Mutating a minibinder against the Tir chaperone

Target, the Tir chaperone from Pseudomonadota: MKHAETLIAELGEKIGLPNLQLDEEGLCSFDVEEEFMLTLGANNQDEVILFALLPDIQKDKREAGYRLLLQANLLGKGTGDAVLAMTEGDNQPALNSRFSAKSLGVTQLEEKLDTFIKLVKLWRVTIESLNTSQNEGATQLHPSNDEWLRA

Starting binder: MTLEELFEFLEKHKRLREHLTAAIIVLEAFIKQDGDEKAGRKKMVEVIKKRLKEFGINMDDLTEEDVKKIVKKLRELGN

The two are predicted to dock like this:
């Protein structure tokens, strides 16, 4: 049995979510606070994958929005250990993370999951704010470096 | 349910589209990372069947070719 599968199940028991365990295909999905779906997975190389779709960027905001996503990925400044990307086809934004489970304990996995969820919430708010901005999204998108990390 | 009926249902049910899309994306990453394309395609069929059952949809005879059509349709339904 892979260490990632064991860690995820242990975390589920620790936090009172018995459904937090990988299925036969190596996946687990659940809703977070009725706001978004989080998907976890483990591959054959004992890596954990975290994945969440983010809100769509409105058509008139896409140039500024895509630039923001790329700038936030620079050295992990706006993403920490995660990566911002977008889907093929409709270019829907997404946040994802991939890391080895081999040296992780359940406490470290819990910290990575909590951080990922906070980043999803931050980026959901950031994209919604961009979508409703009145041509001033660019100035709001680059205030101080720590403003979007603290939201 | 036929595939055509599923496509009509997908057009109306964004939450199901999101669940399927997330599972497909993660499994496509697994296939690339694990390097076993044949096993990955079989997993994809089983995951899609499970997600559909969670939404009350039974397609026990789903094939790999059907999955290719579903993936294509999900990409087309993006706004």
């Amino acid at each position: 049995m892979k260490h990632a599968e064991t860690l995820i199940a242990e975390l589920g028991e620790k936090i009172g979510l018995p459904n937090l365990q990988l299925d036969e295909e190596g996946l687990c999905s659940f809703d977070v606070e009725e706001e978004f779906m989080l998907t976890l997975g483990a591959n054959n190389q004992d890596e954990v994958i975290l994945f969440a779709l983010l809100p769509d960027i409105q058509k008139d905001k896409r140039e500024a929005g895509y630039r923001l996503l790329l700038q936030a990925n620079l050295l992990g400044k706006g993403t920490g250990d995660a990566v911002l990307a977008m889907t093929e086809g409709d270019n829907q934004p997404a946040l994802n993370s991939r890391f080895s489970a081999k040296s992780l304990g359940v406490t470290q996995l819990e910290e990575k999951l909590d951080t990922f969820i906070k980043l999803v919430k931050l980026w959901r708010v950031t994209i919604e704010s961009l979508n409703t901005s009145q041509n001033e999204g660019a100035t709001q998108l680059h205030p101080s470096n720590d403003e979007w990390l603290r939201a | 349910m036929t595939l055509e009926e599923l496509f009509e249902f997908l057009e109306k049910h964004k939450r199901l589209r999101e669940h399927l899309t997330a599972a497909i994306i993660v499994l496509e990453a697994f296939i690339k990372q694990d390097g076993d394309e044949k096993a990955g395609r079989k997993k994809m069929v089983e995951v899609i069947k499970k997600r559909l059952k969670e939404f009350g949809i039974n397609m026990d005879d789903l094939t790999e070719e059907d999955v290719k059509k579903i993936v294509k349709k999900l990409r087309e339904l993006g706004n």

Every structure described here, and every gain, loss or tie in binding, was computed rather than measured.

1. T21S shortened a threonine on the binder's second helix that rested against target L53. The predicted annotation was affinity-neutral, so the starting binder remained the parent sequence. Serine only grazed L53, suggesting that the missing methyl group had contributed little.

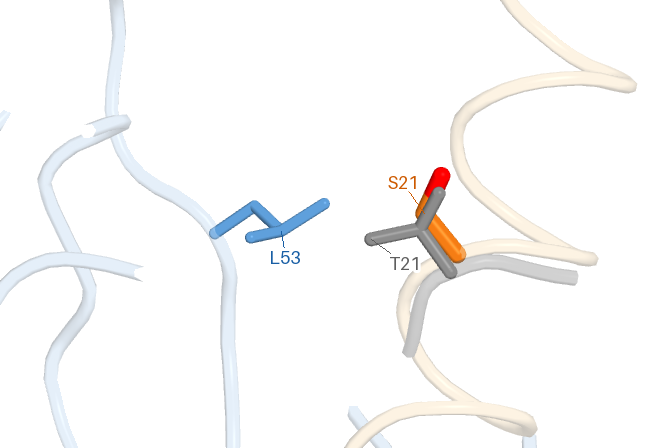
T21S beside target L53, with the old side chain gray, the new one orange and target residues blue. Throughout, dashed lines are the polar contacts of just the one model drawn; only those that persist from model to model count as bonds in the text.

2. V26L enlarged a second-helix valine that lay against target strand residues L27, T39 and F51. In this variant, the modelled interaction was preserved, and the parent sequence stayed. Leucine kept L27 and F51 but lost T39, so its extra bulk apparently bought nothing.

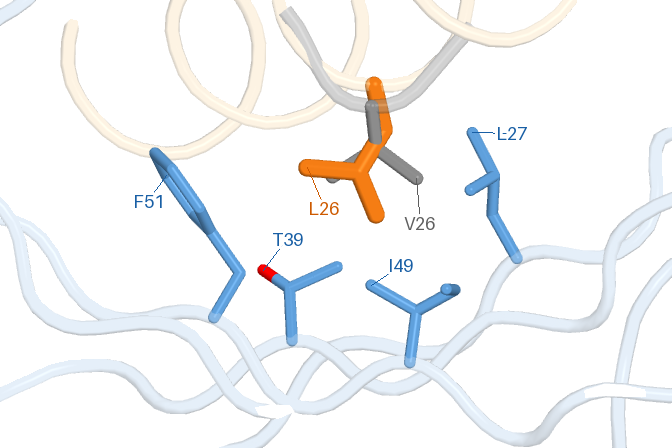
V26L among target L27, T39, I49 and F51.

3. F30Y and D34Y altered the second helix, where binder F30 touched target L27, G41, A42, N43 and I49, and binder D34 hydrogen-bonded to target N44. Of the two designs, the parent sequence was by far the better predicted binder. The variant could not be placed reliably; either larger side chain may have crowded the site.

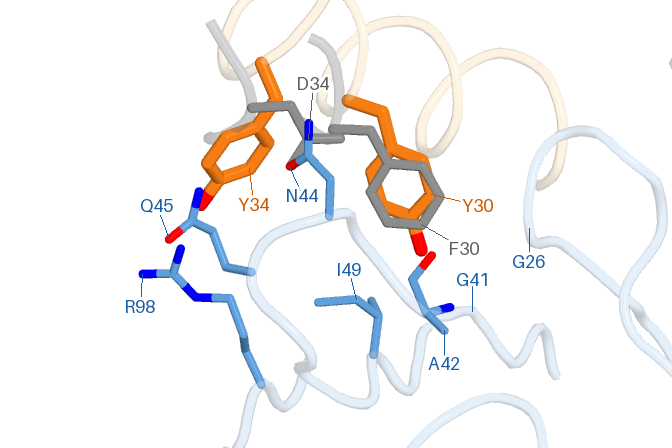
F30Y and D34Y near target G41, A42, N44 and I49.

4. L27N, Q33N and D34T came together. Binder L27 grazed target E25; binder Q33 hydrogen-bonded to target N43 and Q45 and touched R98; binder D34 bonded to target N44. The predicted annotation was strongly affinity-reducing. No dependable binding mode emerged, perhaps because those hydrogen bonds were disrupted or the helix lost a supporting leucine.

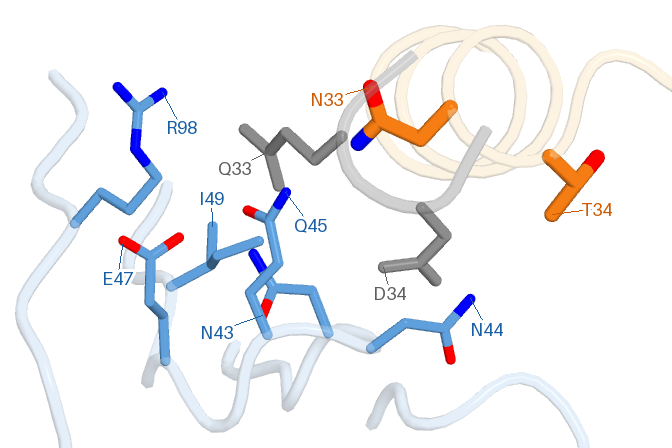
Q33N and D34T near target N43, N44, Q45 and R98.

5. I25F, L27N and E46K changed binder I25, which contacted target F51 and T87, along with binder L27 and third-helix E46, both beside target E25. In this variant, the predicted interaction was greatly weakened. Its placement was uncertain, so contacts could not identify the cause.

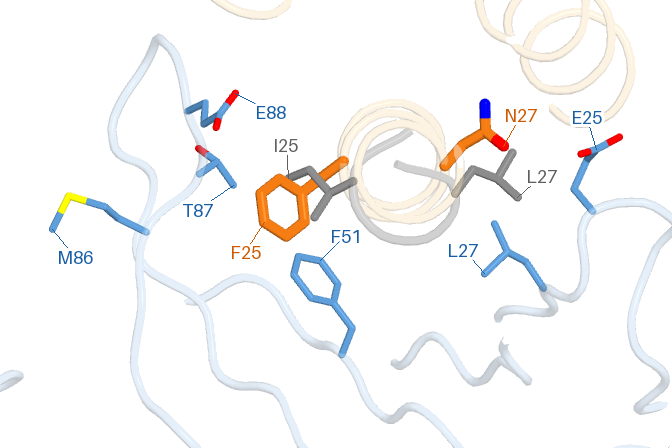
I25F and L27N near target E25, F51 and T87.

6. I25W, F30W and K50H replaced the binder's isoleucine against target F51, its phenylalanine against target I49, and a third-helix lysine that scarcely reached target D23. Between parent sequence and variant, the prediction heavily favored the parent. The design found no convincing position, possibly because the tryptophans were too bulky.

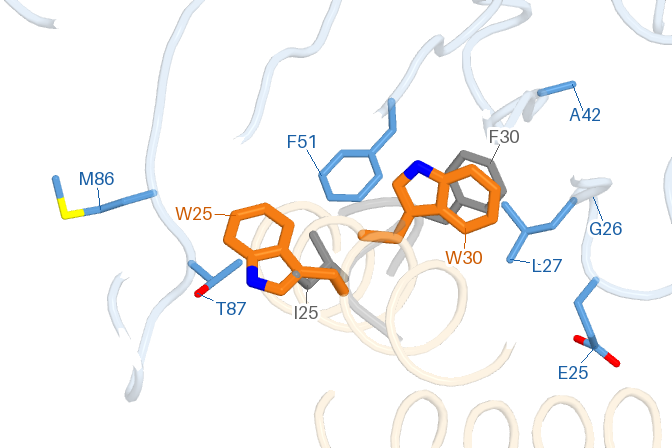
F30W and I25W near target L27, A42, F51 and T87.

7. E46N and K50R changed the third helix, where binder E46 lay against target E25 and binder K50 grazed target D23. The predicted annotation was affinity-enhancing, and this design became the parent sequence. Binder R50 formed salt bridges with D23 and E25, while N46 hardly touched E25. Removing a negative charge and extending a positive one both plausibly suited this acidic target loop, though their effects were not separated.

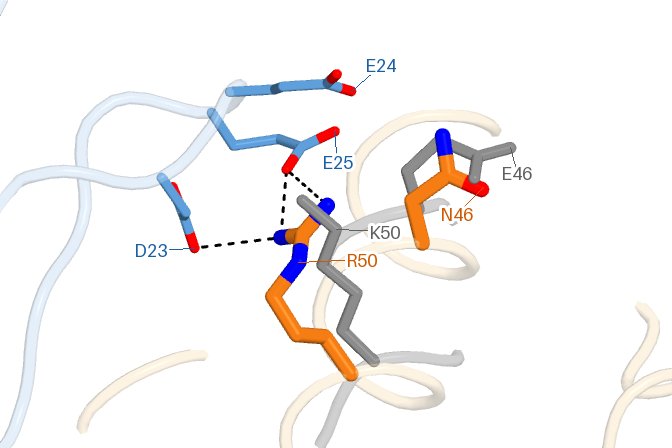
K50R and E46N beside target D23, E24 and E25.

8. E18D and N46R altered marginal contacts: binder E18 brushed target M37 and L53, and binder N46 brushed target E25. In this variant, the computed interaction was preserved, and neither mutation was kept. The aspartate remained peripheral, while the arginine formed a salt bridge with E25, perhaps redundant because binder R50 already paired with it.

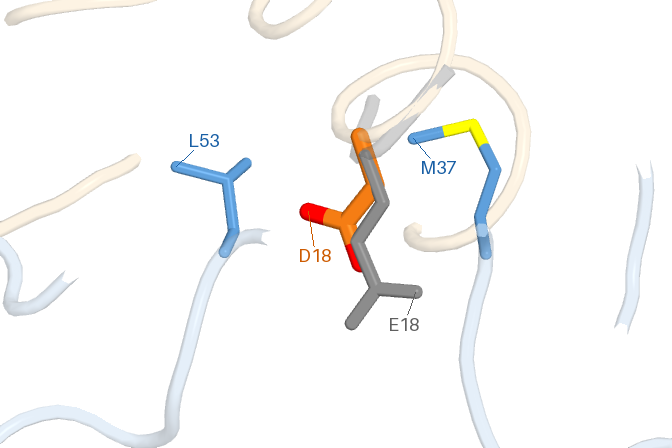
E18D beside target M37 and L53.

9. V47R and R50H replaced a third-helix valine touching target E25 and L27, and the arginine bridging target D23 and E25. Neither design was the better predicted binder, so the parent sequence stayed. Binder R47 took over the salt bridges, and H50 hydrogen-bonded to target E25. The loop seemed to accept a positive charge from either helical turn.

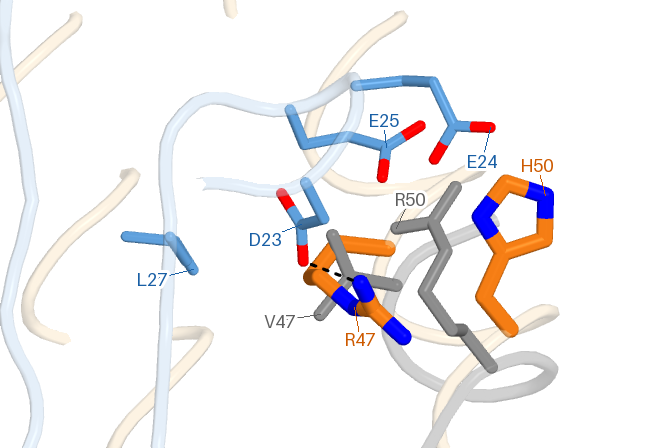
V47R and R50H near target D23, E25 and L27.

10. A22T and R75Y changed a second-helix alanine against target F51 and a fourth-helix arginine that skimmed target E88 and D90. The predicted annotation was affinity-reducing. Binder T22 reached target M37, T39 and F51, and binder Y75 met target G89, but binder V47 lost target L27. A branched residue may have crowded the central interface, or the acidic loop may have preferred arginine.

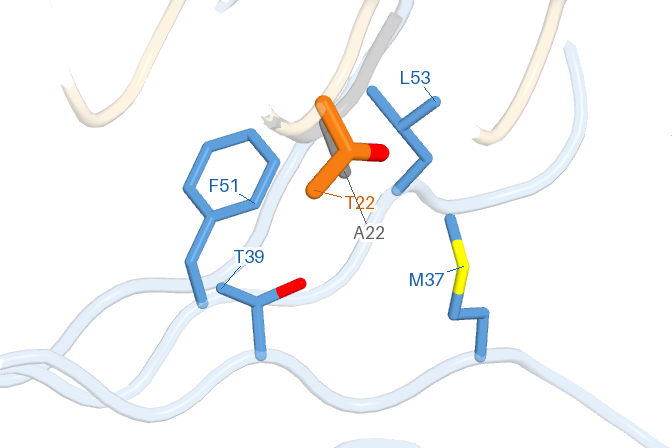
A22T among target M37, T39, F51 and L53.

11. E18D, Q33T and R51W replaced binder residues that, respectively, brushed target M37 and L53, hydrogen-bonded to target N43, and formed a salt bridge with target D23. In this variant, the predicted interaction was strengthened, and all three mutations entered the parent sequence. Binder D18 settled against L53, T33 kept the bond to target N43, and W51 just reached target S29. Binder V26 also gained target I49, hinting at a better overall seating that no single mutation could be credited with.

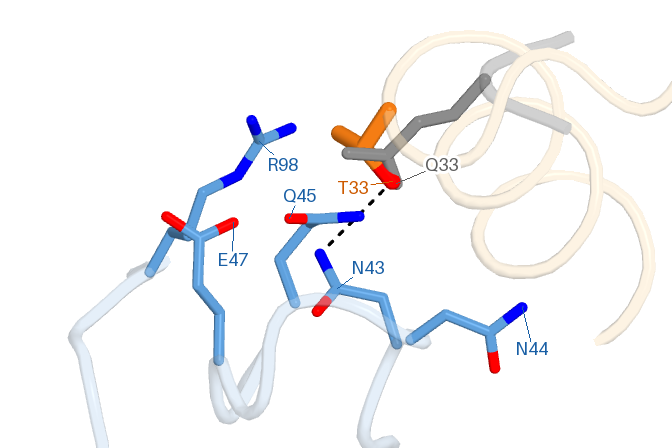
Q33T near target N43, E47 and R98.

12. R15P, D18K and D34P changed the binder residues that paired with target D31, touched target L53 and hydrogen-bonded to target N44, respectively. Of the two designs, the parent sequence was expected to bind far better. The variant had no reliable placement. Proline lacks a backbone amide hydrogen and may have distorted the second helix, besides removing polar contacts.

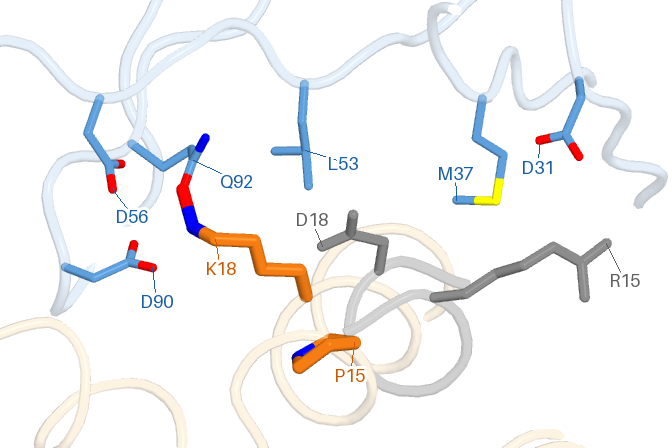
D18K and R15P near target D31, M37 and L53.

13. F30K, D34S and K43H replaced the binder's ring against target G41 and I49, its aspartate bonded to target N44, and its third-helix lysine against target E25. The predicted annotation was strongly affinity-reducing. The binding geometry was unresolved, but putting a charge where an aromatic ring had nestled was one plausible cost.

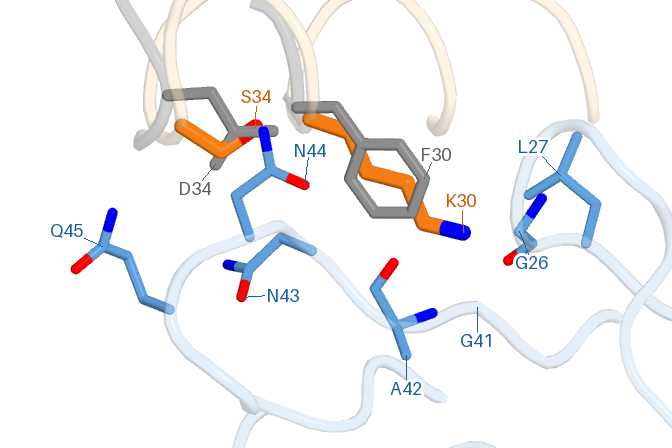
F30K and D34S, overlaid on the earlier design's pose, near target G41, A42, N43 and N44.

14. T33S removed a methyl group from the binder residue hydrogen-bonded to target N43. In this variant, the modelled interaction was strengthened, making it the parent sequence. Serine bonded to target E47 instead, and binder D34 switched to N43. Binder F30 traded target L27 for E47, and binder A22 gained target T39. The smaller side chain probably let the helix settle more favorably.

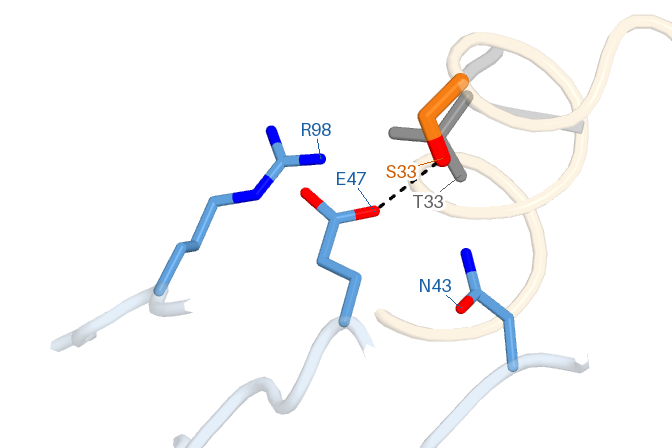
T33S beside target N43, E47 and R98.

15. I25Y, V26I and D34N changed binder I25, against target F51 and T87; binder V26, against target L27, I49 and F51; and binder D34, bonded to target N43. Of the two designs, the parent sequence was much the better predicted binder. The tyrosine added a hydrogen bond to the backbone of target E88 and the isoleucine added target T39, but the asparagine lost the N43 bond. That loss, or strain from the larger residues, may have outweighed the new contacts.

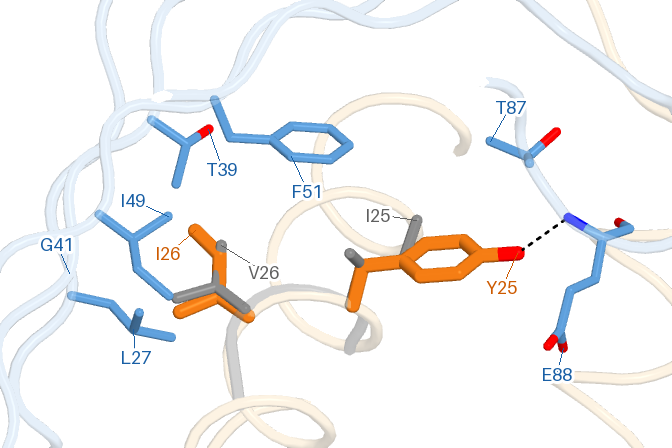
V26I and I25Y near target T39, F51, T87 and E88.

16. S33Q restored the binder's original glutamine in place of the serine bonded to target E47. The predicted annotation was strongly affinity-reducing. Glutamine bonded to target N43 instead, while binder A22, V26 and F30 lost target T39, I49 and E47, respectively. This lone mutation suggested that side-chain length here influenced packing along much of the helix.

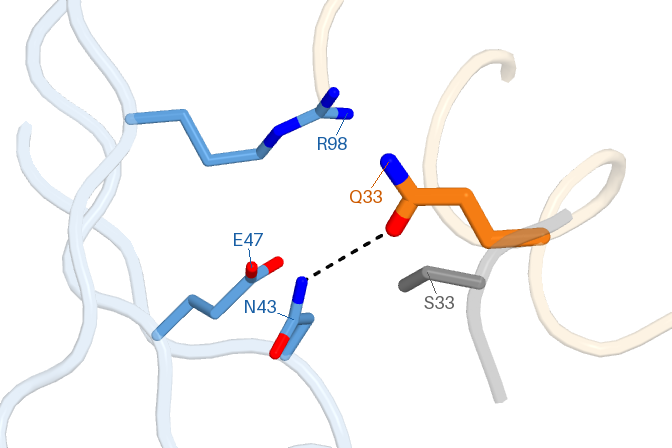
S33Q beside target N43, E47 and R98.

17. F30Y and D34Q changed the binder's ring against target G41, A42, N43, E47 and I49, and its aspartate bonded to N43. In this variant, the computed interaction was greatly weakened. No trustworthy arrangement emerged; the added hydroxyl or the longer, uncharged glutamine may have fitted poorly.

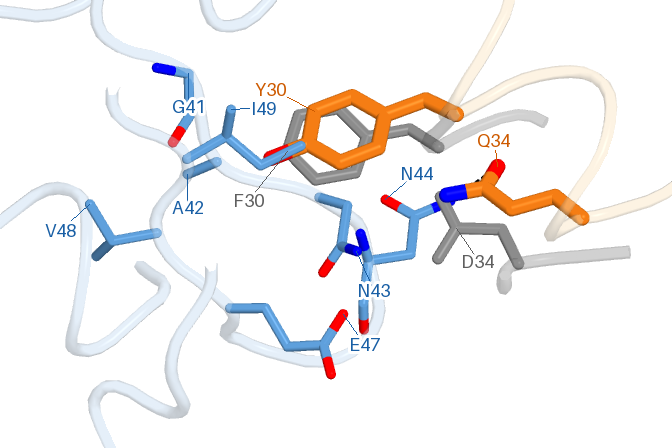
F30Y and D34Q near target G41, N43, E47 and I49.

Design 14 was the best overall. It carried E18D, Q33S, E46N, K50R and R51W, and was predicted to bind far better than the starting binder, with a confidently modelled interface.

Final binder: MTLEELFEFLEKHKRLRDHLTAAIIVLEAFIKSDGDEKAGRKKMVNVIKRWLKEFGINMDDLTEEDVKKIVKKLRELGN

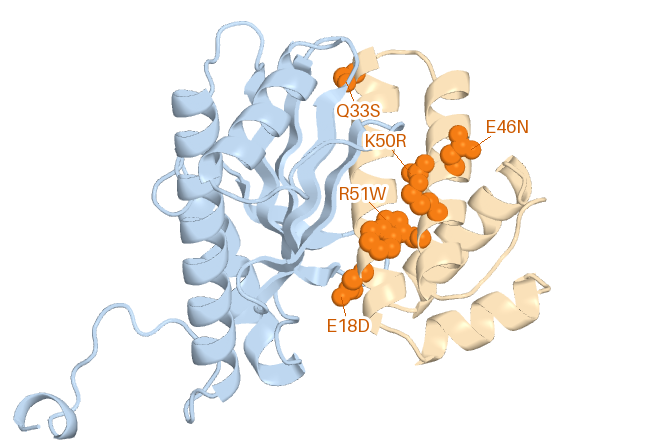
The final complex, with the target pale blue, the binder pale orange and side chains that differ from the start as orange spheres.

The predictions favored a second helix presenting compact hydrophobic residues, binder A22, I25 and V26, to the target strands around F51, with binder F30 lying over target G41, A42 and I49. Polar contacts flanked this patch: binder R15 with target D31, binder D34 with target N43, and binder S33 with target E47. The clearest preference was for a small polar residue at binder position 33, where serine beat both threonine and glutamine in single mutations.

On the third helix, the predictions favored an arginine facing target D23 and E25, from binder position 50 or alternatively 47, together with the loss of the acid at 46. Further positive charge brought no evident gain. They disfavored designs with aromatics at binder position 25, prolines in the second helix, the A22T and R75Y pair, or replacements of F30 or D34, although each of those mutations was tested only alongside others.